# Designing a nanobody against ribonuclease VapC

The target was the bacterial ribonuclease VapC: MPKTLLDTDILSEYLKGHDRNVIRRAADYARRHGVFTFTSVTVHEIAYGLELKDAPAQLQKALLWLNQNEEITPTAADYLQAATIKATARKQGSIVELPDCLIAAVAIRLGLPLATGNTEDFQAIQRTAVALHIENWRNP

The starting nanobody, numbered sequentially rather than by an antibody scheme, was: EVQLVESGGGLVQAGGSLRLSCVASGITDDLFWMAWYRQPPGNERDWVATINDFGINYADSVKGRFTVSRDNAKNTLYLQMNSLEPEDTATYYCWDGWRDIWGQGTLVTVSS

Predicted complex (target, then binder):
């Protein structure tokens, strides 16, 4: 199992603990790699969701745990690549949002496969960028 | 070898309460990722609740009625079930998510 970039959907599910397939794969991954890898975009989205739920104790625990892992901050180059991805997808008839485009740009720059349960949006991104490999951790 | 054993199931009237226990044996680490699932007769296994280091999460159908707790000194996971309804009738399983290990289950029957 190679080093893998986790998207927000997968990491949020890992924190929630509901999807058995995600938890099992995440546990196997953590035993081999020691830490998870994700972007600052994902940290933002998890924090936003917990703020929206008024769950400050859960938020504090989540942020402390996230800080023990590998957080990748998108670069200016990642934003420019995300703009190209977003524009190309739009010209091909697909609407993809900036967070997903940024996560994809980071995965491409680092040469990492992307773990996601939201394959539809990332498949639209794949059609714009040949180097993105997707794994669906919600599958058995 | 790590094993999970559920207990505390039985027959109870609607509105009653039960406390289920899940004892882990053969482990040297803390219980990190634990969950309760239930399988109603003739149905698939449904998620009930998860306890981990980030908090406790419940299925909507049991919120406010069920409470999960754990005692790491005893390697035991608990499920306190209050205000039981006939639709809570199921075999209840504990699951260690970190090790992907299931208990054998304990039957809960809620009569009207």
């Amino acid at each position: 199992m190679p080093k893998t970039l986790l998207d927000t959907d997968i990491l949020s599910e890992y924190l929630k603990g509901h999807d058995r397939n995600v938890i099992r794969r995440a546990a196997d991954y953590a035993r081999r790699h020691g830490v998870f890898t994700f972007t600052s975009v994902t940290v933002h989205e998890i924090a936003y969701g917990l703020e929206l739920k008024d769950a400050p104790a859960q938020l504090q625990k989540a942020l402390l745990w996230l800080n023990q892992n590998e957080e990748i901050t998108p670069t200016a180059a990642d934003y420019l690549q995300a703009a190209t991805i977003k524009a190309t997808a739009r010209k091909q008839g697909s609407i993809v949002e900036l967070p997903d485009c940024l996560i994809a740009a980071v995965a491409i720059r680092l040469g990492l496969p992307l773990a996601t349960g939201n394959t539809e949006d990332f498949q639209a991104i794949q059609r714009t960028a040949v180097a993105l490999h997707i794994e669906n951790w919600r599958n058995p | 070898e790590v094993q999970l054993v559920e207990s505390g199931g039985g027959l109870v009237q609607a509105g009653g309460s039960l406390r289920l226990s899940c004892v882990a044996s053969g482990i040297t680490d803390d219980l990190f990722w634990m969950a309760w699932y239930r399988q109603p007769p003739g149905n698939e296994r449904d998620w009930v609740a998860t306890i981990n280091d980030f908090g406790i999460n419940y299925a909507d159908s049991v919120k406010g009625r069920f409470t999960v707790s754990r005692d790491n000194a005893k390697n035991t996971l608990y499920l306190q079930m209050n205000s039981l309804e006939p639709e809570d009738t199921a075999t209840y399983y504990c699951w260690d998510g970190w090790r992907d290990i299931w208990g054998q289950g304990t039957l809960v029957t809620v009569s009207s």

Every structure and outcome here was computed rather than measured, so real binding may differ.

## CDR1, CDR3 and the surface around the target's Ile23

Here's what the first mutations, D30R and W95F, did to this binder: they raised its predicted affinity. In CDR1, neither Asp30 nor Arg30 held a steady contact. In CDR3, Trp95 had rested against the target's Arg20 and Ile23, and the smaller phenylalanine kept only Arg20, while the binder's Trp98 picked up the target's Tyr14. We couldn't credit either mutation alone, but the pair became the baseline, the design to beat.

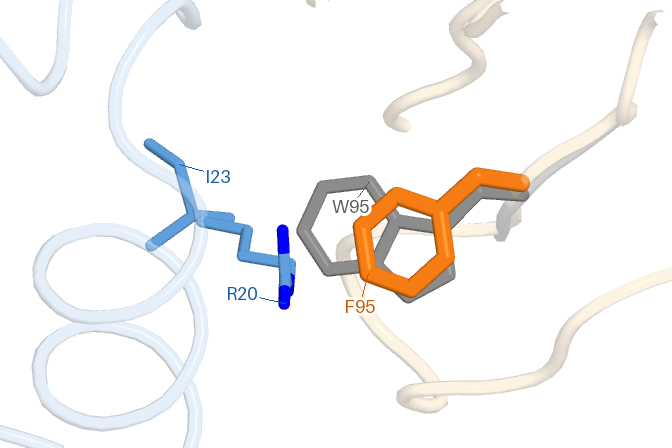
W95F beside the target's Arg20 and Ile23, with the old side chain gray, the new one orange and target residues blue. Here and below, any dashes link polar atoms that lie close in one sampled model; the discussion ignores those that don't recur across predictions.

Grafting D29I, W33Q and R99Y onto that baseline greatly loosened its modelled grip. In CDR1, Trp33 had covered the target's Tyr14, Gly17 and Ile23; glutamine found no steady partner, and Ile29 only grazed Ile23. The binder shifted, with CDR3's residue 99 leaving the target's Arg31 to lie against Lys16 and hydrogen-bond to its backbone. In CDR2, Asn52 lost its backbone hydrogen bond to Leu15, and Phe54 lost Tyr14 and Trp65. That disruption plausibly explained the drop, and the baseline stayed.

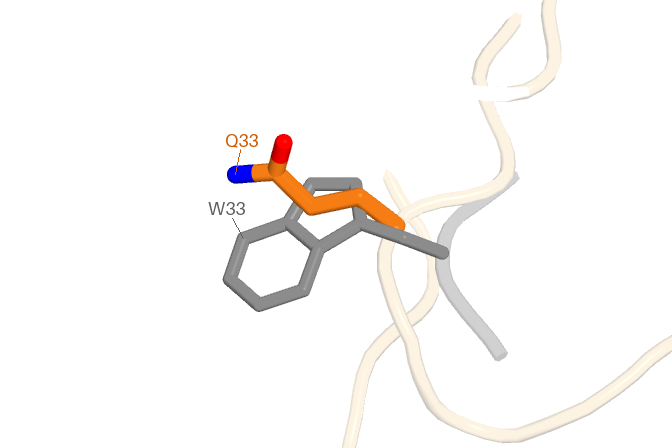
W33Q, with the old binder laid onto the new pose and no target residue near enough to draw.

The N52G and N57M variant's predicted affinity decreased sharply. These CDR2 asparagines had hydrogen-bonded to the backbone of the target's Leu15 and Lys16, respectively. Glycine has no side chain and methionine no amide, so losing those bonds was a likely cause, although the variant could not be placed reliably enough to check.

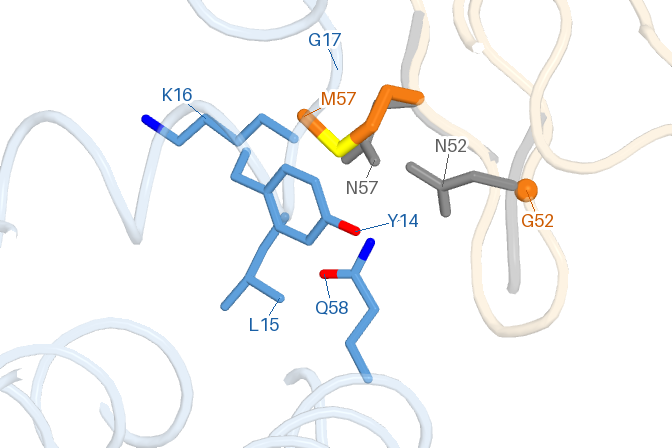
N57M and N52G laid onto the earlier pose, with the target's Tyr14, Leu15, Lys16, Gly17 and Gln58.

For L31N, W33Q and F95W, the computed effect on binding was favorable. This time Gln33 hydrogen-bonded to the backbone of the target's Tyr14 and kept the Ile23 contact, so the glutamine had probably not been enough by itself to cause the earlier drop. The restored Trp95 again spanned Arg20 and Ile23, Trp98 let go of Tyr14, and residue 31 remained without a steady partner. All three mutations entered the baseline, alongside Arg30.

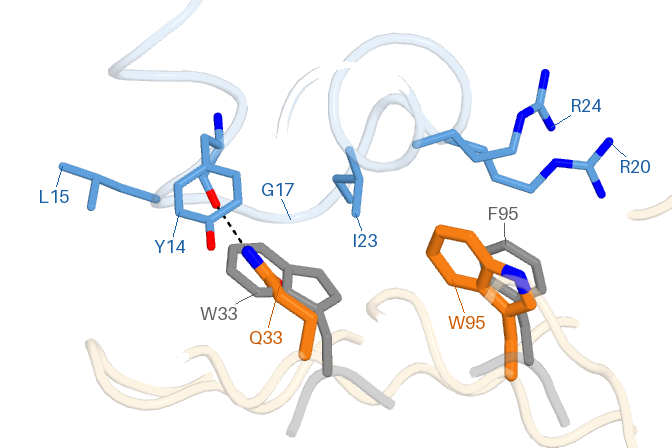
W33Q and F95W with the target's Tyr14, Leu15, Gly17, Arg20, Ile23 and Arg24.

What did Q33V and N52V do? They lowered predicted affinity substantially. Val33 sat against the target's Tyr14 and Ile23, and Val52 against Leu15, but both backbone hydrogen bonds were gone. The binder's Phe54 also traded Tyr14 for Lys61 and Ala62. Nonpolar contact seemed a poor substitute for amides that could satisfy exposed backbone, so we kept the baseline.

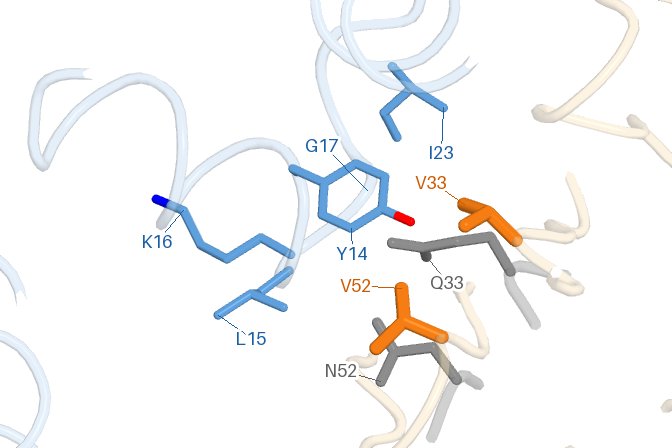
Q33V and N52V with the target's Tyr14, Leu15, Lys16, Gly17 and Ile23.

## CDR3 and the target's arginine-rich helix

Adding F32D and R99Y to the baseline improved its modelled grip. Neither phenylalanine nor aspartate at CDR1 position 32 made a steady contact, and Tyr99 merely brushed the target's Arg31, where Arg99 had held nothing steadily. The contacts explained little. Both mutations made the binder less positive, which might have suited a helix carrying Arg20, Arg24 and Arg31. This variant became the baseline.

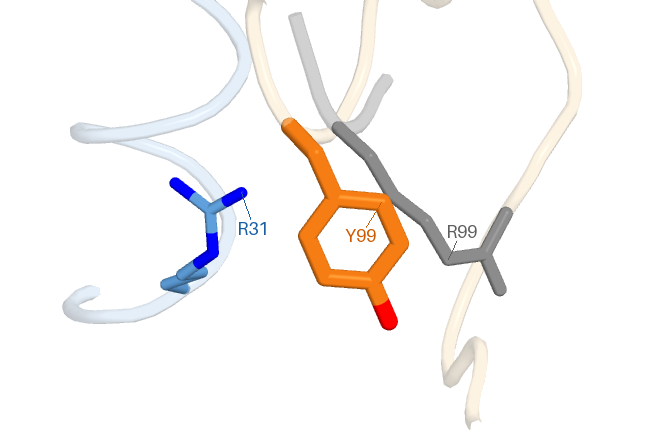
R99Y beside the target's Arg31.

With R30F and W95Q, predicted affinity fell steeply, and no dependable pose emerged. Arg30 had only skimmed the target's Ala30, whereas Trp95 had lain across Arg20 and Ile23. Phenylalanine had been tolerated at 95, so the loss of an aromatic face was a reasonable suspect, though R30F could have contributed.

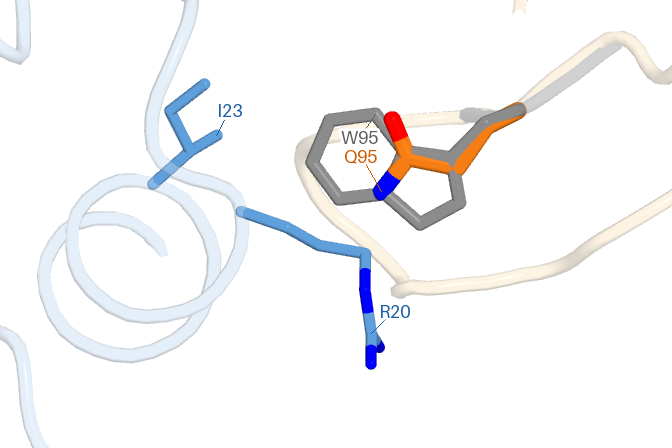
W95Q laid onto the earlier pose, with the target's Arg20 and Ile23.

## CDR2 and the target's exposed backbone

The computed effect of Q33Y, T50Y and G97V was unfavorable. Tyr33 touched the target's Tyr14 without the glutamine's hydrogen bond, and Tyr50 leaned on Ile23, giving up Thr50's bond to the Gly17 backbone. In CDR3, Val97 pressed against Ile23, which glycine had only skirted. The binder's Tyr37 gained Arg20 and Trp95 gained Arg24, but Phe54 lost Tyr14 and Trp98 lost Ala27. Extra bulk apparently failed to repay the lost hydrogen bonds, and the baseline held.

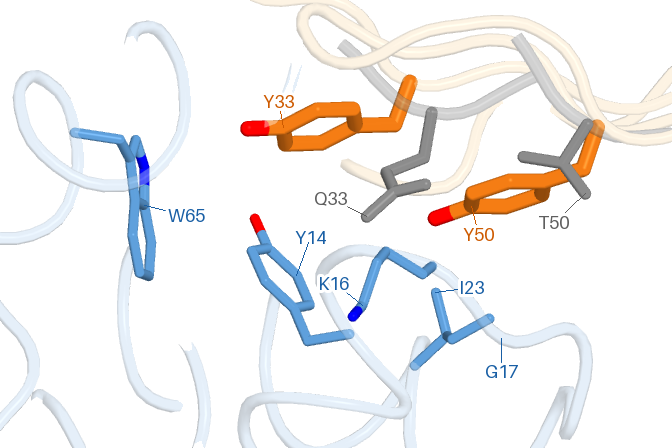
T50Y and Q33Y with the target's Tyr14, Lys16, Gly17, Ile23 and Trp65.

Here's what R30G, N52R and W95L did: they cut predicted affinity heavily, leaving the pose uncertain. Beyond Arg30's faint contact, they removed Asn52's amide from the target's Leu15 backbone and Trp95's ring from Arg20 and Ile23. A long, charged arginine probably fitted poorly near the target's Lys16, and leucine offered no flat face, but we couldn't separate those effects.

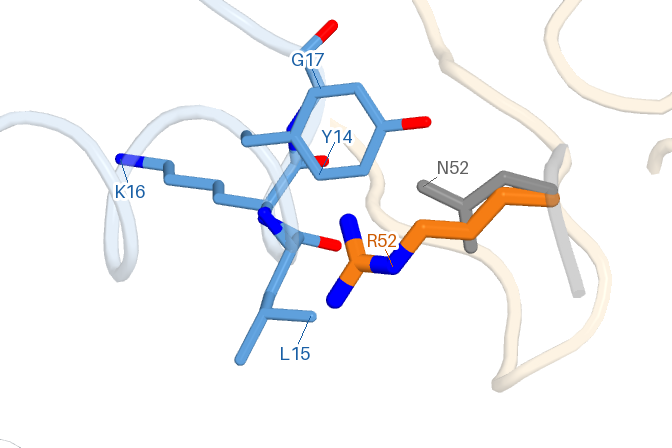
N52R laid onto the earlier pose, with the target's Tyr14, Leu15, Lys16 and Gly17.

## The binder's Phe54 and the target's Trp65

Grafting D53E, F54Y and W98A onto the baseline severely weakened its modelled grip. In CDR2, Asp53 had just reached the target's Lys61, while the longer Glu53 met Trp65 and hydrogen-bonded to it. Tyr54 kept Leu15 but exchanged Tyr14 and Trp65 for Lys61 and Ala62. Trp98 had covered Ala27, Ala30 and Arg31, with a backbone hydrogen bond to Arg31; alanine left only faint contact with Ala27 and Arg31. The new bond likely couldn't offset disturbing both aromatic anchors.

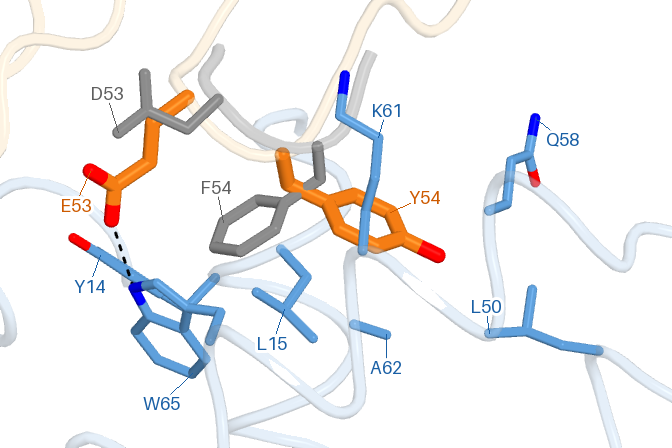
F54Y and D53E with the target's Tyr14, Leu15, Leu50, Gln58, Lys61, Ala62 and Trp65.

The D53S, F54T and G97K variant's predicted affinity also dropped a long way, and its placement was unreliable. Serine removed the negative charge near the target's Lys61, and threonine was probably too small to replace Phe54 against Tyr14, Leu15 and Trp65. Lysine added bulk and positive charge where Gly97 had passed close to Ile23, Arg24 and Ala27. Any of these could have hurt.

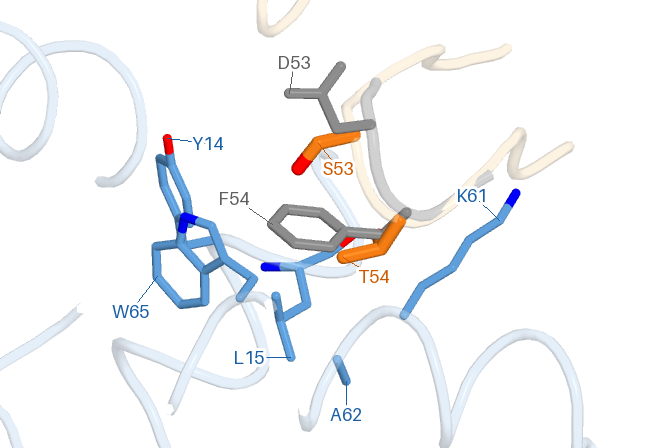
F54T and D53S laid onto the earlier pose, with the target's Tyr14, Leu15, Lys61, Ala62 and Trp65.

## CDR2 and CDR3 on either side of the site

For D53L, Y99W and D100E, the computed effect was strongly unfavorable, with no trustworthy pose. Asp53 and Tyr99 had been marginal, but CDR3's Asp100 had formed salt bridges with the target's Arg20 and Arg24. Glutamate kept that charge, so if position 100 was responsible, reach and geometry mattered too. The other mutations left that unsettled.

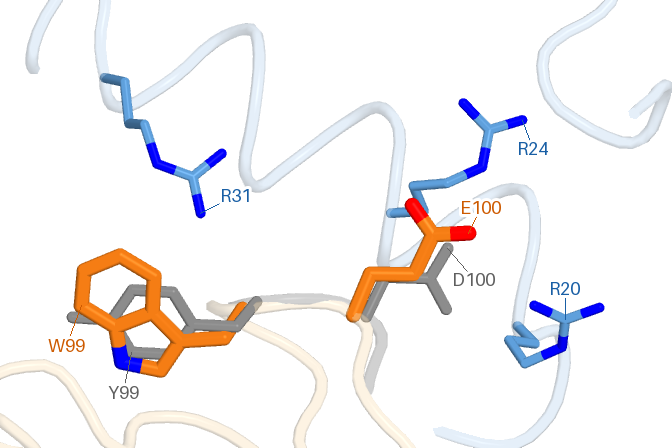
D100E and Y99W laid onto the earlier pose, with the target's Arg20, Arg24 and Arg31.

And Q33L, N57D and Y99R? They lowered predicted affinity drastically, and the binding arrangement became unclear. Leucine couldn't reproduce Gln33's hydrogen bond to the target's Tyr14 backbone. Aspartate matched Asn57's size but lacked its donor group, which may have been what the Lys16 backbone needed. Arg99 also returned positive charge near the target's Arg31.

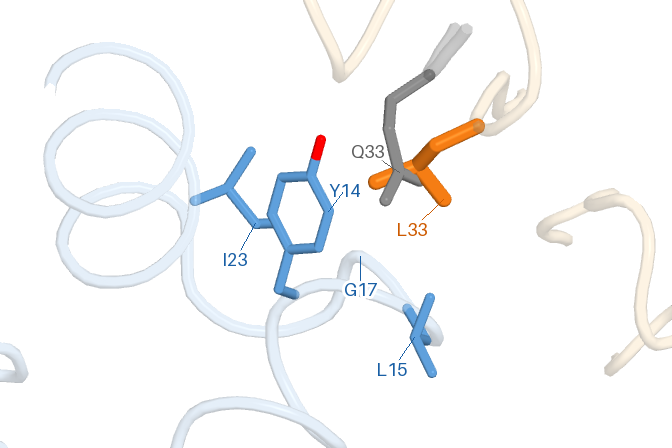
Q33L with the target's Tyr14, Leu15, Gly17 and Ile23.

Putting F54G and Y99W onto the baseline loosened its modelled grip dramatically, and the binder had no convincing placement. Tyr99 had hardly engaged the target's Arg31, whereas glycine erased the ring that had nestled among Tyr14, Leu15 and Trp65. That vacancy was the likelier cause, though Y99W was never tested alone.

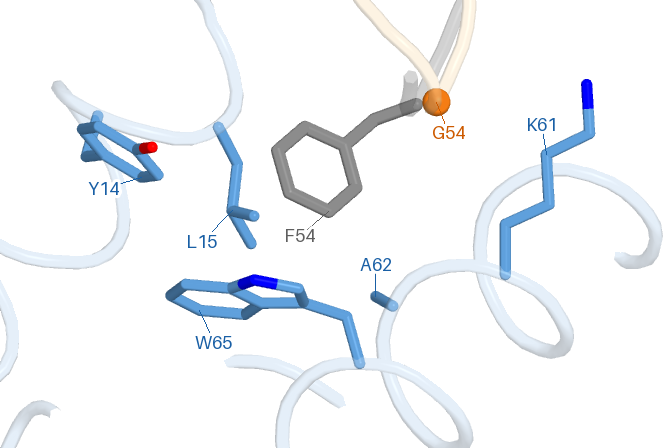
F54G laid onto the earlier pose, with the target's Tyr14, Leu15, Lys61, Ala62 and Trp65.

The F54I, N57E and D100P variant's predicted affinity decreased steeply, again without a reliable pose. Isoleucine stayed hydrophobic but offered no ring to the target's Tyr14 and Trp65. Glutamate removed the amide that had bonded to the Lys16 backbone, and proline removed the charge paired with Arg20 and Arg24. The damage may well have been shared.

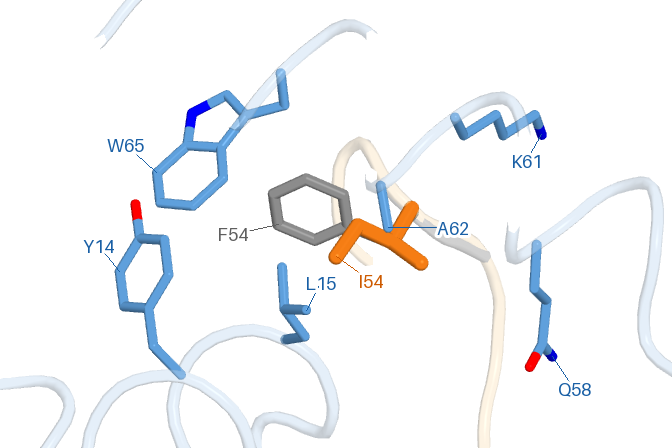
F54I laid onto the earlier pose, with the target's Tyr14, Leu15, Gln58, Lys61, Ala62 and Trp65.

The computed effect of N57F and D100Y was very unfavorable, and the pose was unresolved. Rings replaced the amide at the target's Lys16 backbone and the carboxylate at Arg20 and Arg24. Aromatics can stack against such long side chains, but here they apparently couldn't stand in for the hydrogen bond and salt bridges. The baseline remained.

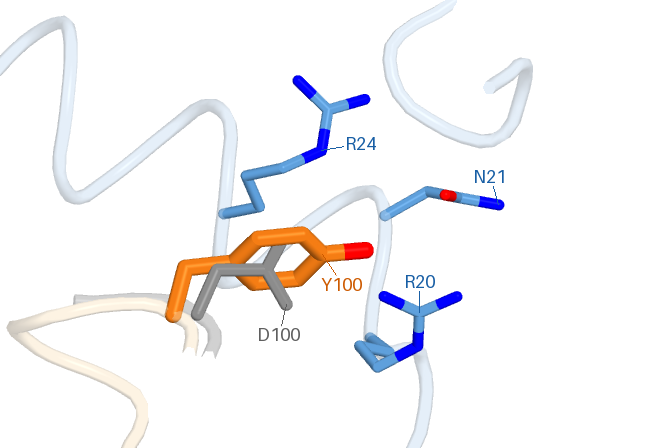
D100Y laid onto the earlier pose, with the target's Arg20, Asn21 and Arg24.

## The whole interface

The best design came from the sixth variant and carried D30R, L31N, F32D, W33Q and R99Y. It was predicted to bind far better than the start, with a confidently modelled interface.

Its sequence was: EVQLVESGGGLVQAGGSLRLSCVASGITDRNDQMAWYRQPPGNERDWVATINDFGINYADSVKGRFTVSRDNAKNTLYLQMNSLEPEDTATYYCWDGWYDIWGQGTLVTVSS

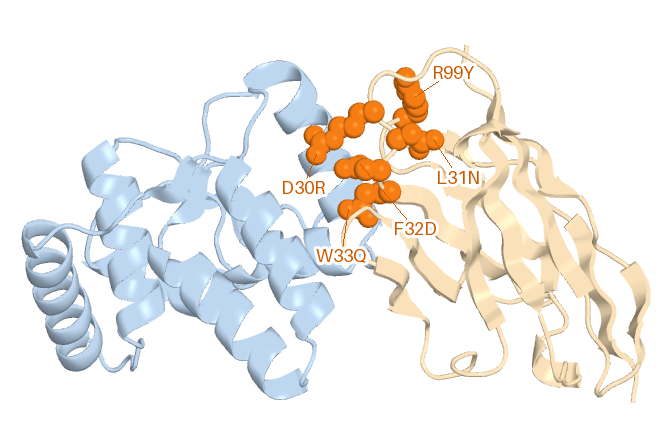
The final complex, with the target pale blue, the binder pale orange and side chains that differ from the start as orange spheres.

So what did this target want? The predictions favored compact polar side chains along its exposed backbone: the binder's Gln33 for the target's Tyr14, Asn52 for Leu15, Asn57 for Lys16 and Thr50 for Gly17.

Around those, they favored aromatic rings: Phe54 against the target's Tyr14, Leu15 and Trp65; Trp95, or possibly phenylalanine, over Arg20; and Trp98 along Ala27, Ala30 and Arg31. Asp100 supplied the negative charge for Arg20 and Arg24. The framework's Trp47 and Trp102, never varied, rested against His18 and Arg20.

The predictions argued against trading those hydrogen bonds for hydrophobic bulk, stripping the aromatic anchors, replacing Asp100 or enlarging Gly97. Binder positions 30 to 32 and 99, with little direct contact, left more room for change. Because the mutations always came in groups, each single-position preference remained an inference.